# Minibinder variants against gamma-L-glutamyl-butirosin B gamma-glutamyl cyclotransferase

The target is gamma-L-glutamyl-butirosin B gamma-glutamyl cyclotransferase from Bacillota.

Target sequence: MNKKINVFVYGSLREGFFNYDKYLKGKVISIKPSKIHNMVIYHMPYKGYPALLKGTGTVYGEIMEINPEIYDETMKAMDEMEGFISENNPQNEYEKKLLKVEHLDDKKTEQCYVYFYNKHIDPNFSNKAVLISHGDWVNHMCESEKTSKI

Starting binder sequence: SRLQRLKRFVAREVRRAARTIRDPEAIVLARWLQDRVASSESYAEGMRLYRQIQSVLRKARAAQ

All structures and outcomes described here are predictions from a model, with no experimental measurement behind them.

## Variant 1: R31T

The R31T substitution, in helix 2 of the binder, is predicted to be tolerated, leaving binding about level with the starting design. Arg31 forms a salt bridge with target Asp136 and lies against target Asn139, to which it also hydrogen-bonds. The shorter threonine holds no lasting contact.

The binder also shifts. Among other changes, its Leu29 meets target Pro33, while its Val28 leaves target Leu104. Either the arginine contributes little or the new arrangement makes up for its loss. The starting design remains the template, the design on which the next variant is built.

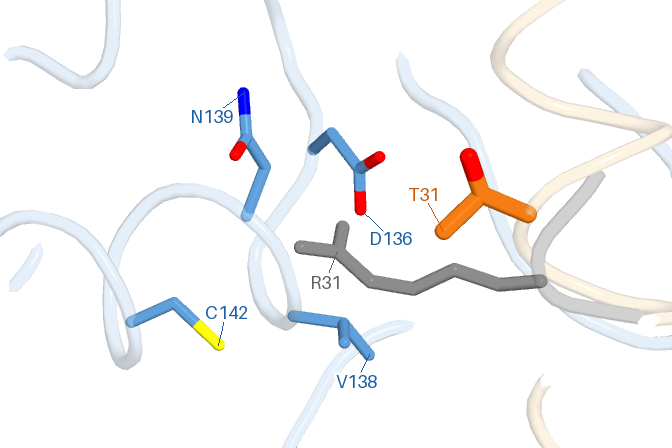
R31T is shown with target Asp136, Val138, Asn139 and Cys142, with the old side chain in gray, the new one in orange and target residues in blue. Here and below, any dashes link polar atoms that lie close in one sampled model; the text follows the consensus of the predictions, so the two can differ.

## Variant 2: E25I

E25I, near the beginning of helix 2, is predicted to diminish binding. Glu25 pairs its negative charge with target Lys35 and Lys107 and rests against target Tyr60 and Leu104. With isoleucine, the binder cannot be placed reliably on the target. A hydrocarbon side chain offers the two lysines no partner, which probably accounts for the loss. The template keeps Glu25.

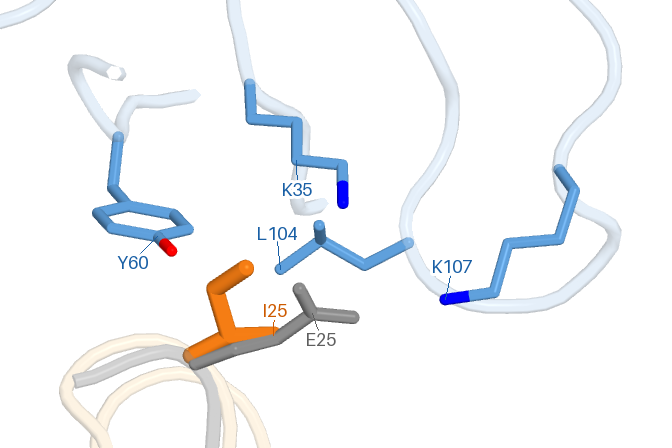
E25I is overlaid on the template's pose, with target Lys35, Tyr60, Leu104 and Lys107.

## Variant 3: I27L

With I27L, also in helix 2, predicted binding is essentially unchanged. Neither isoleucine nor leucine engages the target steadily, so this conservative exchange has little to disturb. Elsewhere, binder Pro24 loses its contact with target Tyr60, and binder Asp35 moves away from target Glu15, with no evident net effect. The substitution is not carried forward.

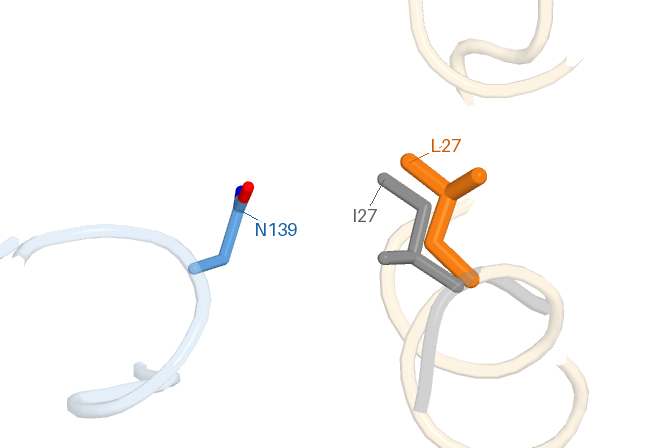
I27L is shown with target Asn139.

## Variant 4: W32I

The W32I variant is predicted to bind worse than the template. Trp32, midway along helix 2, lies against target Pro33, and aromatic rings often pair well with the ring of proline. Isoleucine is hydrophobic too, but lacks that broad, flat face. The variant has no dependable binding pose, so lost packing is only a likely explanation. Trp32 stays.

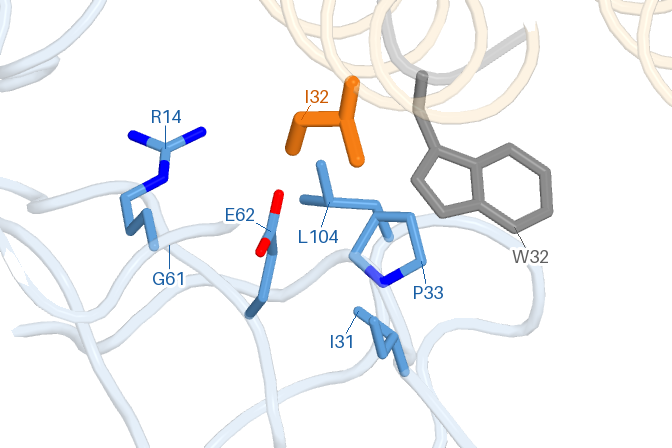
W32I is shown among target Arg14, Ile31, Pro33, Gly61, Glu62 and Leu104.

## Variant 5: E25R

Reversing the charge at binder position 25 with E25R is predicted to be damaging. Where glutamate bridges target Lys35 and Lys107, arginine would bring another positive charge to an already basic spot. Repulsion and the loss of both salt bridges are plausible causes, although the variant's placement is too uncertain to show its contacts. The template is unchanged.

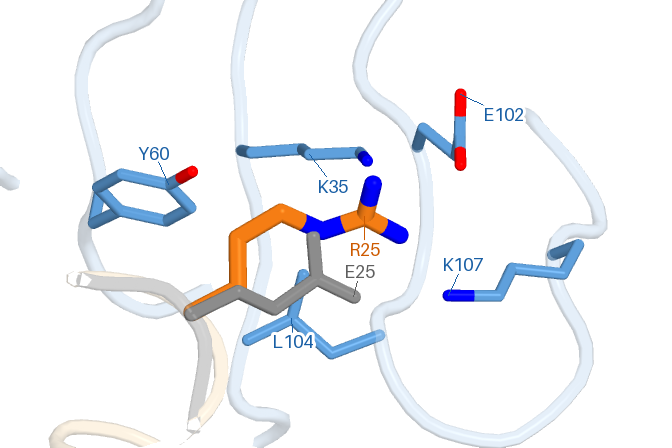
E25R is overlaid on the template's pose, with target Lys35, Tyr60, Glu102, Leu104 and Lys107.

## Variant 6: D35R

D35R, farther along helix 2, is predicted to boost binding greatly. Asp35 sits close to target Glu15, putting two negative charges side by side. Arginine instead lies along that glutamate and forms a salt bridge with it. The size of the gain may reflect two effects at once, since a repulsion is removed and an attraction takes its place. This variant becomes the template.

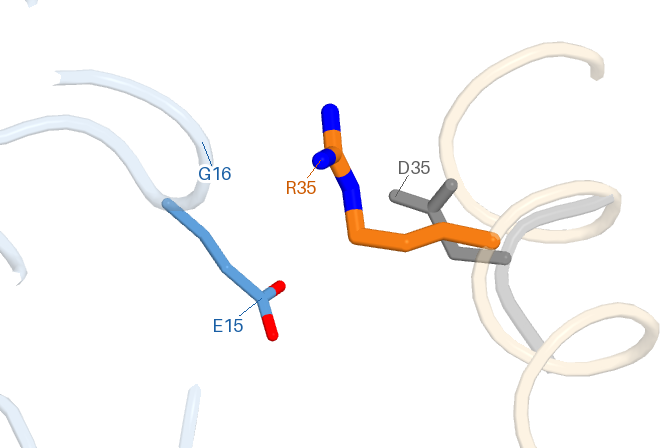
D35R is shown with target Glu15 and Gly16.

## Variant 7: R36A

On the new template, R36A is predicted to diminish binding. Binder Arg36, next to Arg35 in helix 2, also forms a salt bridge with target Glu15. Alanine is short and uncharged and makes no persistent contact. The result suggests that the neighboring arginine cannot fully stand in for Arg36 at this loop of the target. Arg36 is retained.

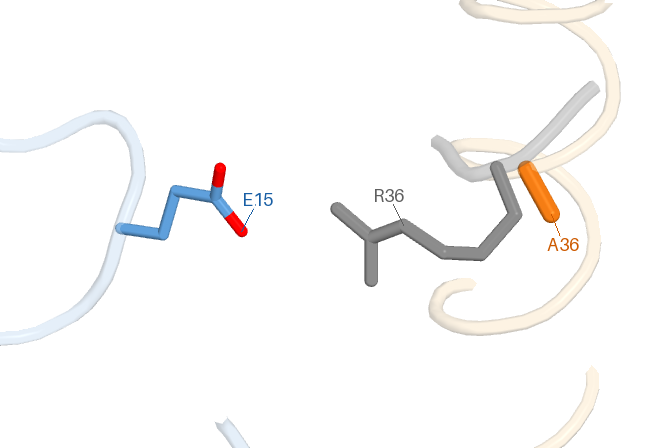
R36A is shown with target Glu15.

## Variant 8: E25W

The E25W substitution is predicted to be severely damaging. It removes the carboxylate that pairs with target Lys35 and Lys107, and no trustworthy pose emerges for the variant. A large ring could in principle cover target Tyr60 and Leu104, but hydrophobic surface appears to be no replacement for the charge, as with isoleucine. The added bulk may also be hard to fit. The variant is set aside.

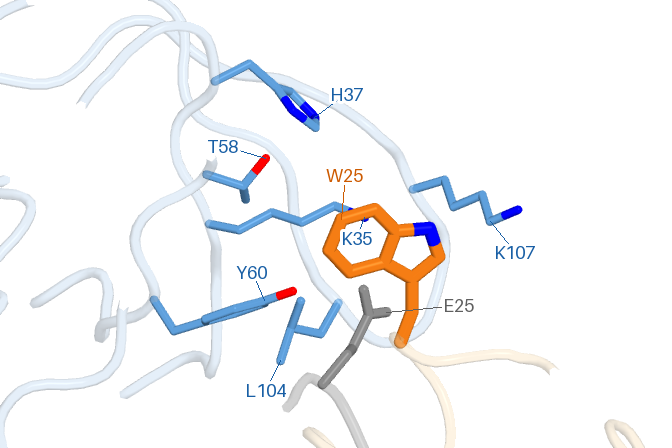
E25W is shown among target Lys35, His37, Thr58, Tyr60, Leu104 and Lys107.

## Variant 9: Q52R

Q52R, in helix 3 of the binder, is predicted to be neutral. Neither glutamine nor arginine holds a contact with the target, so the new charge has no partner there. Binder Trp32 picks up a contact with target Ile31, but no clear benefit accompanies it. The template keeps Gln52.

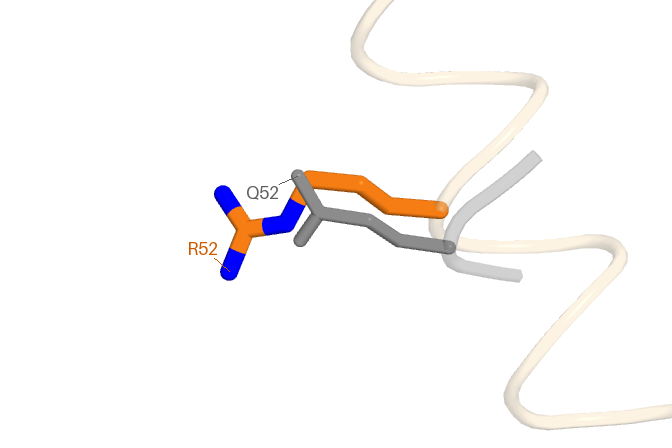
Q52R is shown with no target residue near enough to draw.

## Variant 10: E25D

Shortening the acidic side chain at binder position 25 with E25D is predicted to be highly advantageous. Aspartate keeps the salt bridges to target Lys35 and Lys107 and the contact with target Leu104. It also settles against Lys35 and accepts a hydrogen bond from target Tyr60, which glutamate only leans on. It does come near the negative charge of target Glu102.

Other contacts change too. Binder Leu29 reaches target Asp105, and binder Trp32 gains packing and a hydrogen bond with target Glu62. Binder Arg19 is no longer near the like charge of target Lys146, while binder Pro24 draws back from target Tyr60 and His134. The shorter side chain may let helix 2 seat more snugly while preserving the charge pairing. The template now carries both E25D and D35R.

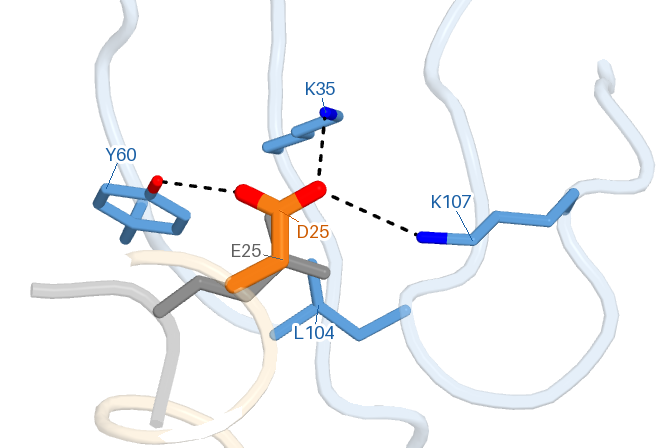
E25D is shown with target Lys35, Tyr60, Leu104 and Lys107.

## Variant 11: L29N

With L29N in helix 2, the design is predicted to bind worse. Leu29 spans target Pro33, Leu104 and Asp105, whereas asparagine reaches only Leu104. The two side chains are similar in shape, but a polar amide probably suits this largely nonpolar patch less well and costs more to remove from water. Leu29 stays in the template.

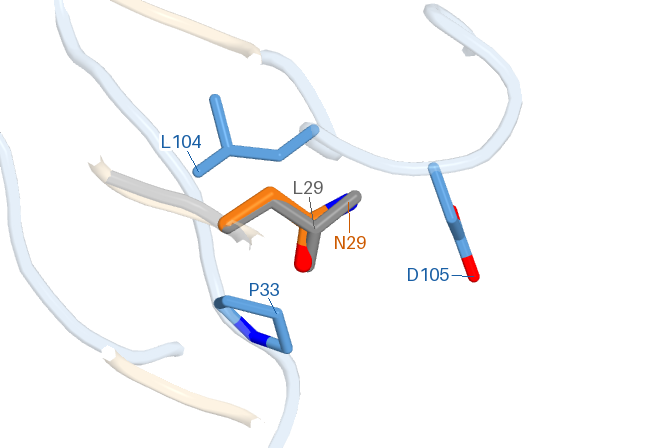
L29N is shown with target Pro33, Leu104 and Asp105.

## Variant 12: S39R

S39R, at the far end of helix 2, is predicted to be tolerated without a clear gain. Serine has no stable contact, while arginine extends to target Glu15 and forms a salt bridge. That glutamate already has binder arginines nearby, so another may add too little to offset the cost of ordering a flexible side chain. The substitution is not adopted.

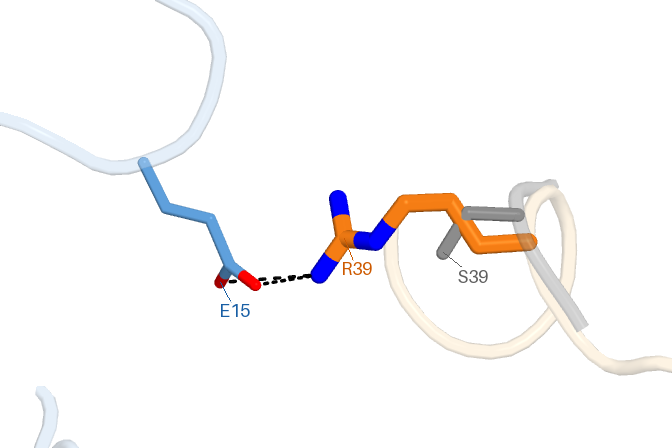
S39R is shown with target Glu15.

## Variant 13: Q52R

Made on the template that now includes Asp25, Q52R is again predicted to leave binding about the same. Glutamine stays clear of the target, and arginine only grazes target Asp105. The charges are complementary, but this helix 3 position seems too remote for a firm salt bridge. Gln52 remains.

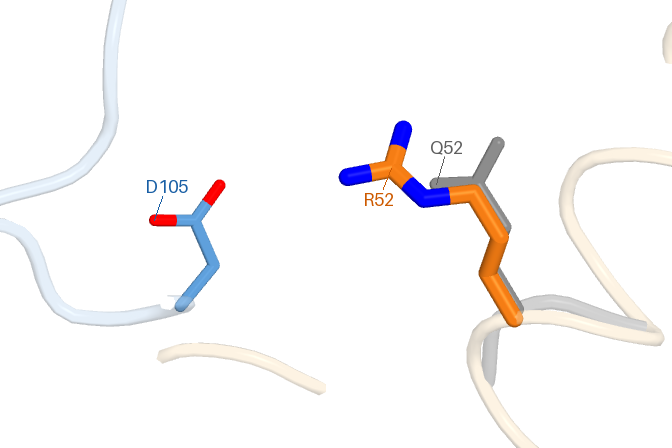
Q52R is shown with target Asp105.

## Variant 14: D25N

D25N is predicted to diminish binding sharply. Asparagine is almost the same size as aspartate, and it still touches target Lys35 and Leu104 and makes hydrogen bonds to target Lys35 and Tyr60. Being neutral, however, it loses the salt bridges to target Lys35 and Lys107. Binder Leu29 also slips off target Leu104.

Because shape and hydrogen bonding are largely preserved, this is the clearest indication that position 25 depends on negative charge. That reading also fits the isoleucine, arginine and tryptophan variants. The template keeps Asp25.

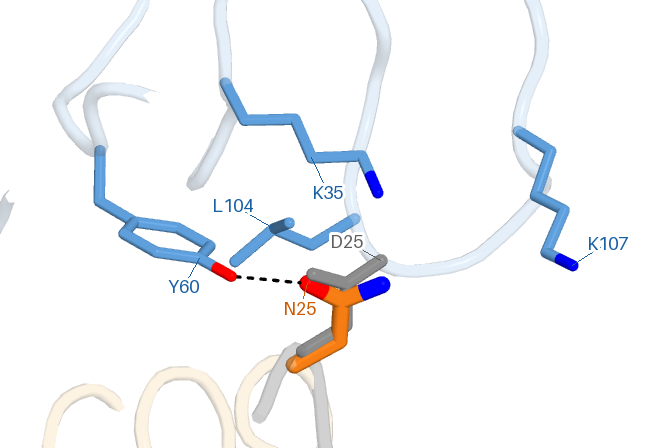
D25N is shown with target Lys35, Tyr60, Leu104 and Lys107.

## Variant 15: W32M

The W32M variant is predicted to bind far worse. In this template, Trp32 covers target Ile31, Pro33 and Glu62 and hydrogen-bonds to Glu62. Methionine keeps the Pro33 contact and touches target Gly61 and Leu104, but gives up Ile31 and Glu62. A new hydrogen bond from binder Arg36 to the backbone of target Ile31 does not make up the difference.

Together with W32I, this suggests that hydrophobicity alone is insufficient here, and that the site prefers the broad indole ring with its hydrogen-bond donor. Trp32 is retained.

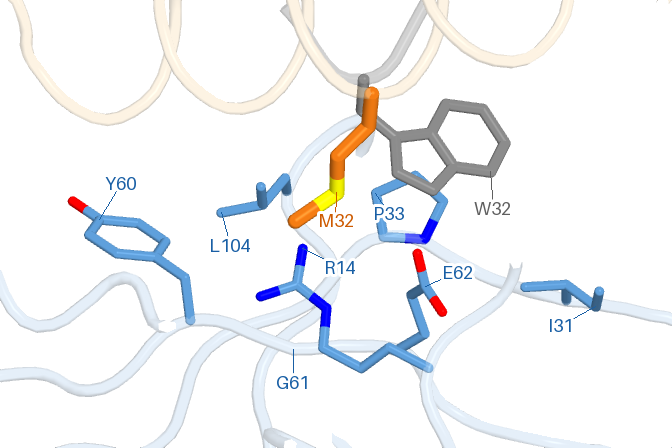
W32M is shown among target Arg14, Ile31, Pro33, Tyr60, Gly61, Glu62 and Leu104.

## Variant 16: S55R

The helix 3 substitution S55R is predicted to have no appreciable effect. Neither the serine nor the longer arginine maintains contact with the target. As at binder position 52, extra positive charge appears to do little without a well-placed acidic partner. The template stays as it is.

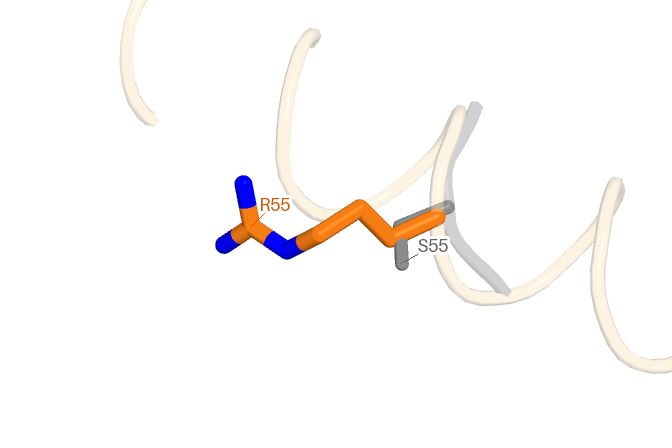
S55R is shown with no target residue near enough to draw.

## Variant 17: P24A

P24A, at the start of helix 2, is predicted to be tolerated, with binding much like the template's. Proline only brushes target Tyr60 in this template, and alanine does the same. The proline ring therefore seems to contribute little at this edge of the interface. The substitution is not carried forward.

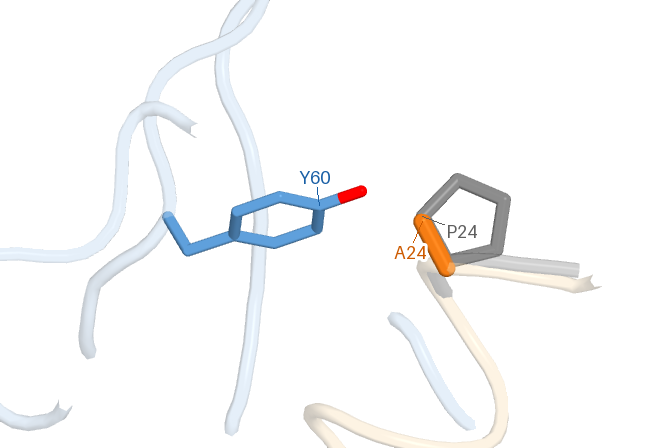
P24A is shown with target Tyr60.

## The final design

The best design in the series combines E25D and D35R. It is predicted to bind far better than the starting design, and its interface is modelled with confidence.

Final binder sequence: SRLQRLKRFVAREVRRAARTIRDPDAIVLARWLQRRVASSESYAEGMRLYRQIQSVLRKARAAQ

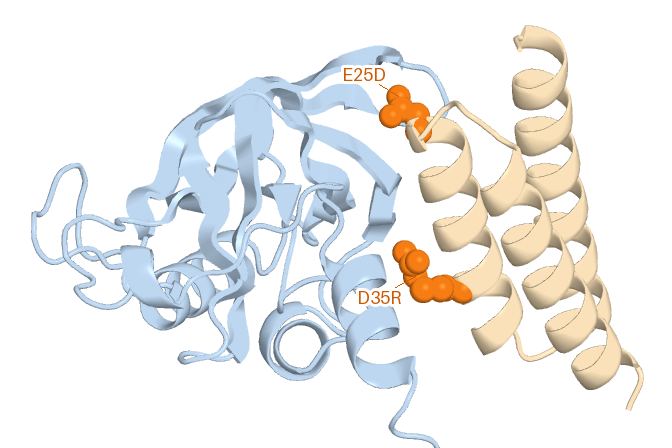
The whole final complex is shown with the target in pale blue, the binder in pale orange and the E25D and D35R side chains as orange spheres.

## What this target wants from a binder

The predictions favor an interface carried by one face of binder helix 2, with a negative charge at position 25 facing target Lys35 and Lys107. Aspartate is strongly preferred to glutamate, and every uncharged or positive replacement tried is predicted to be damaging.

In the middle of the helix, the predictions favor tryptophan at position 32, over target Ile31, Pro33 and Glu62, and nonpolar leucine at position 29, against target Pro33, Leu104 and Asp105. Binder Val28 adds contacts with target Tyr60 and Leu104, though no variant tests it.

Near target Glu15, arginine is favored at binder positions 35 and 36. In the final complex Arg36 holds the salt bridge, while Arg35 lies against target Val138 and near the positive charge of target Arg14. Part of the benefit of D35R may thus come simply from removing the aspartate.

The changes to avoid are loss of the charge at binder position 25 or 36, a polar amide at 29, a smaller nonaromatic side chain at 32 and an acid at 35. The substitutions tried at positions 24, 27, 31, 39, 52 and 55 make little predicted difference, even where they add or remove a salt bridge.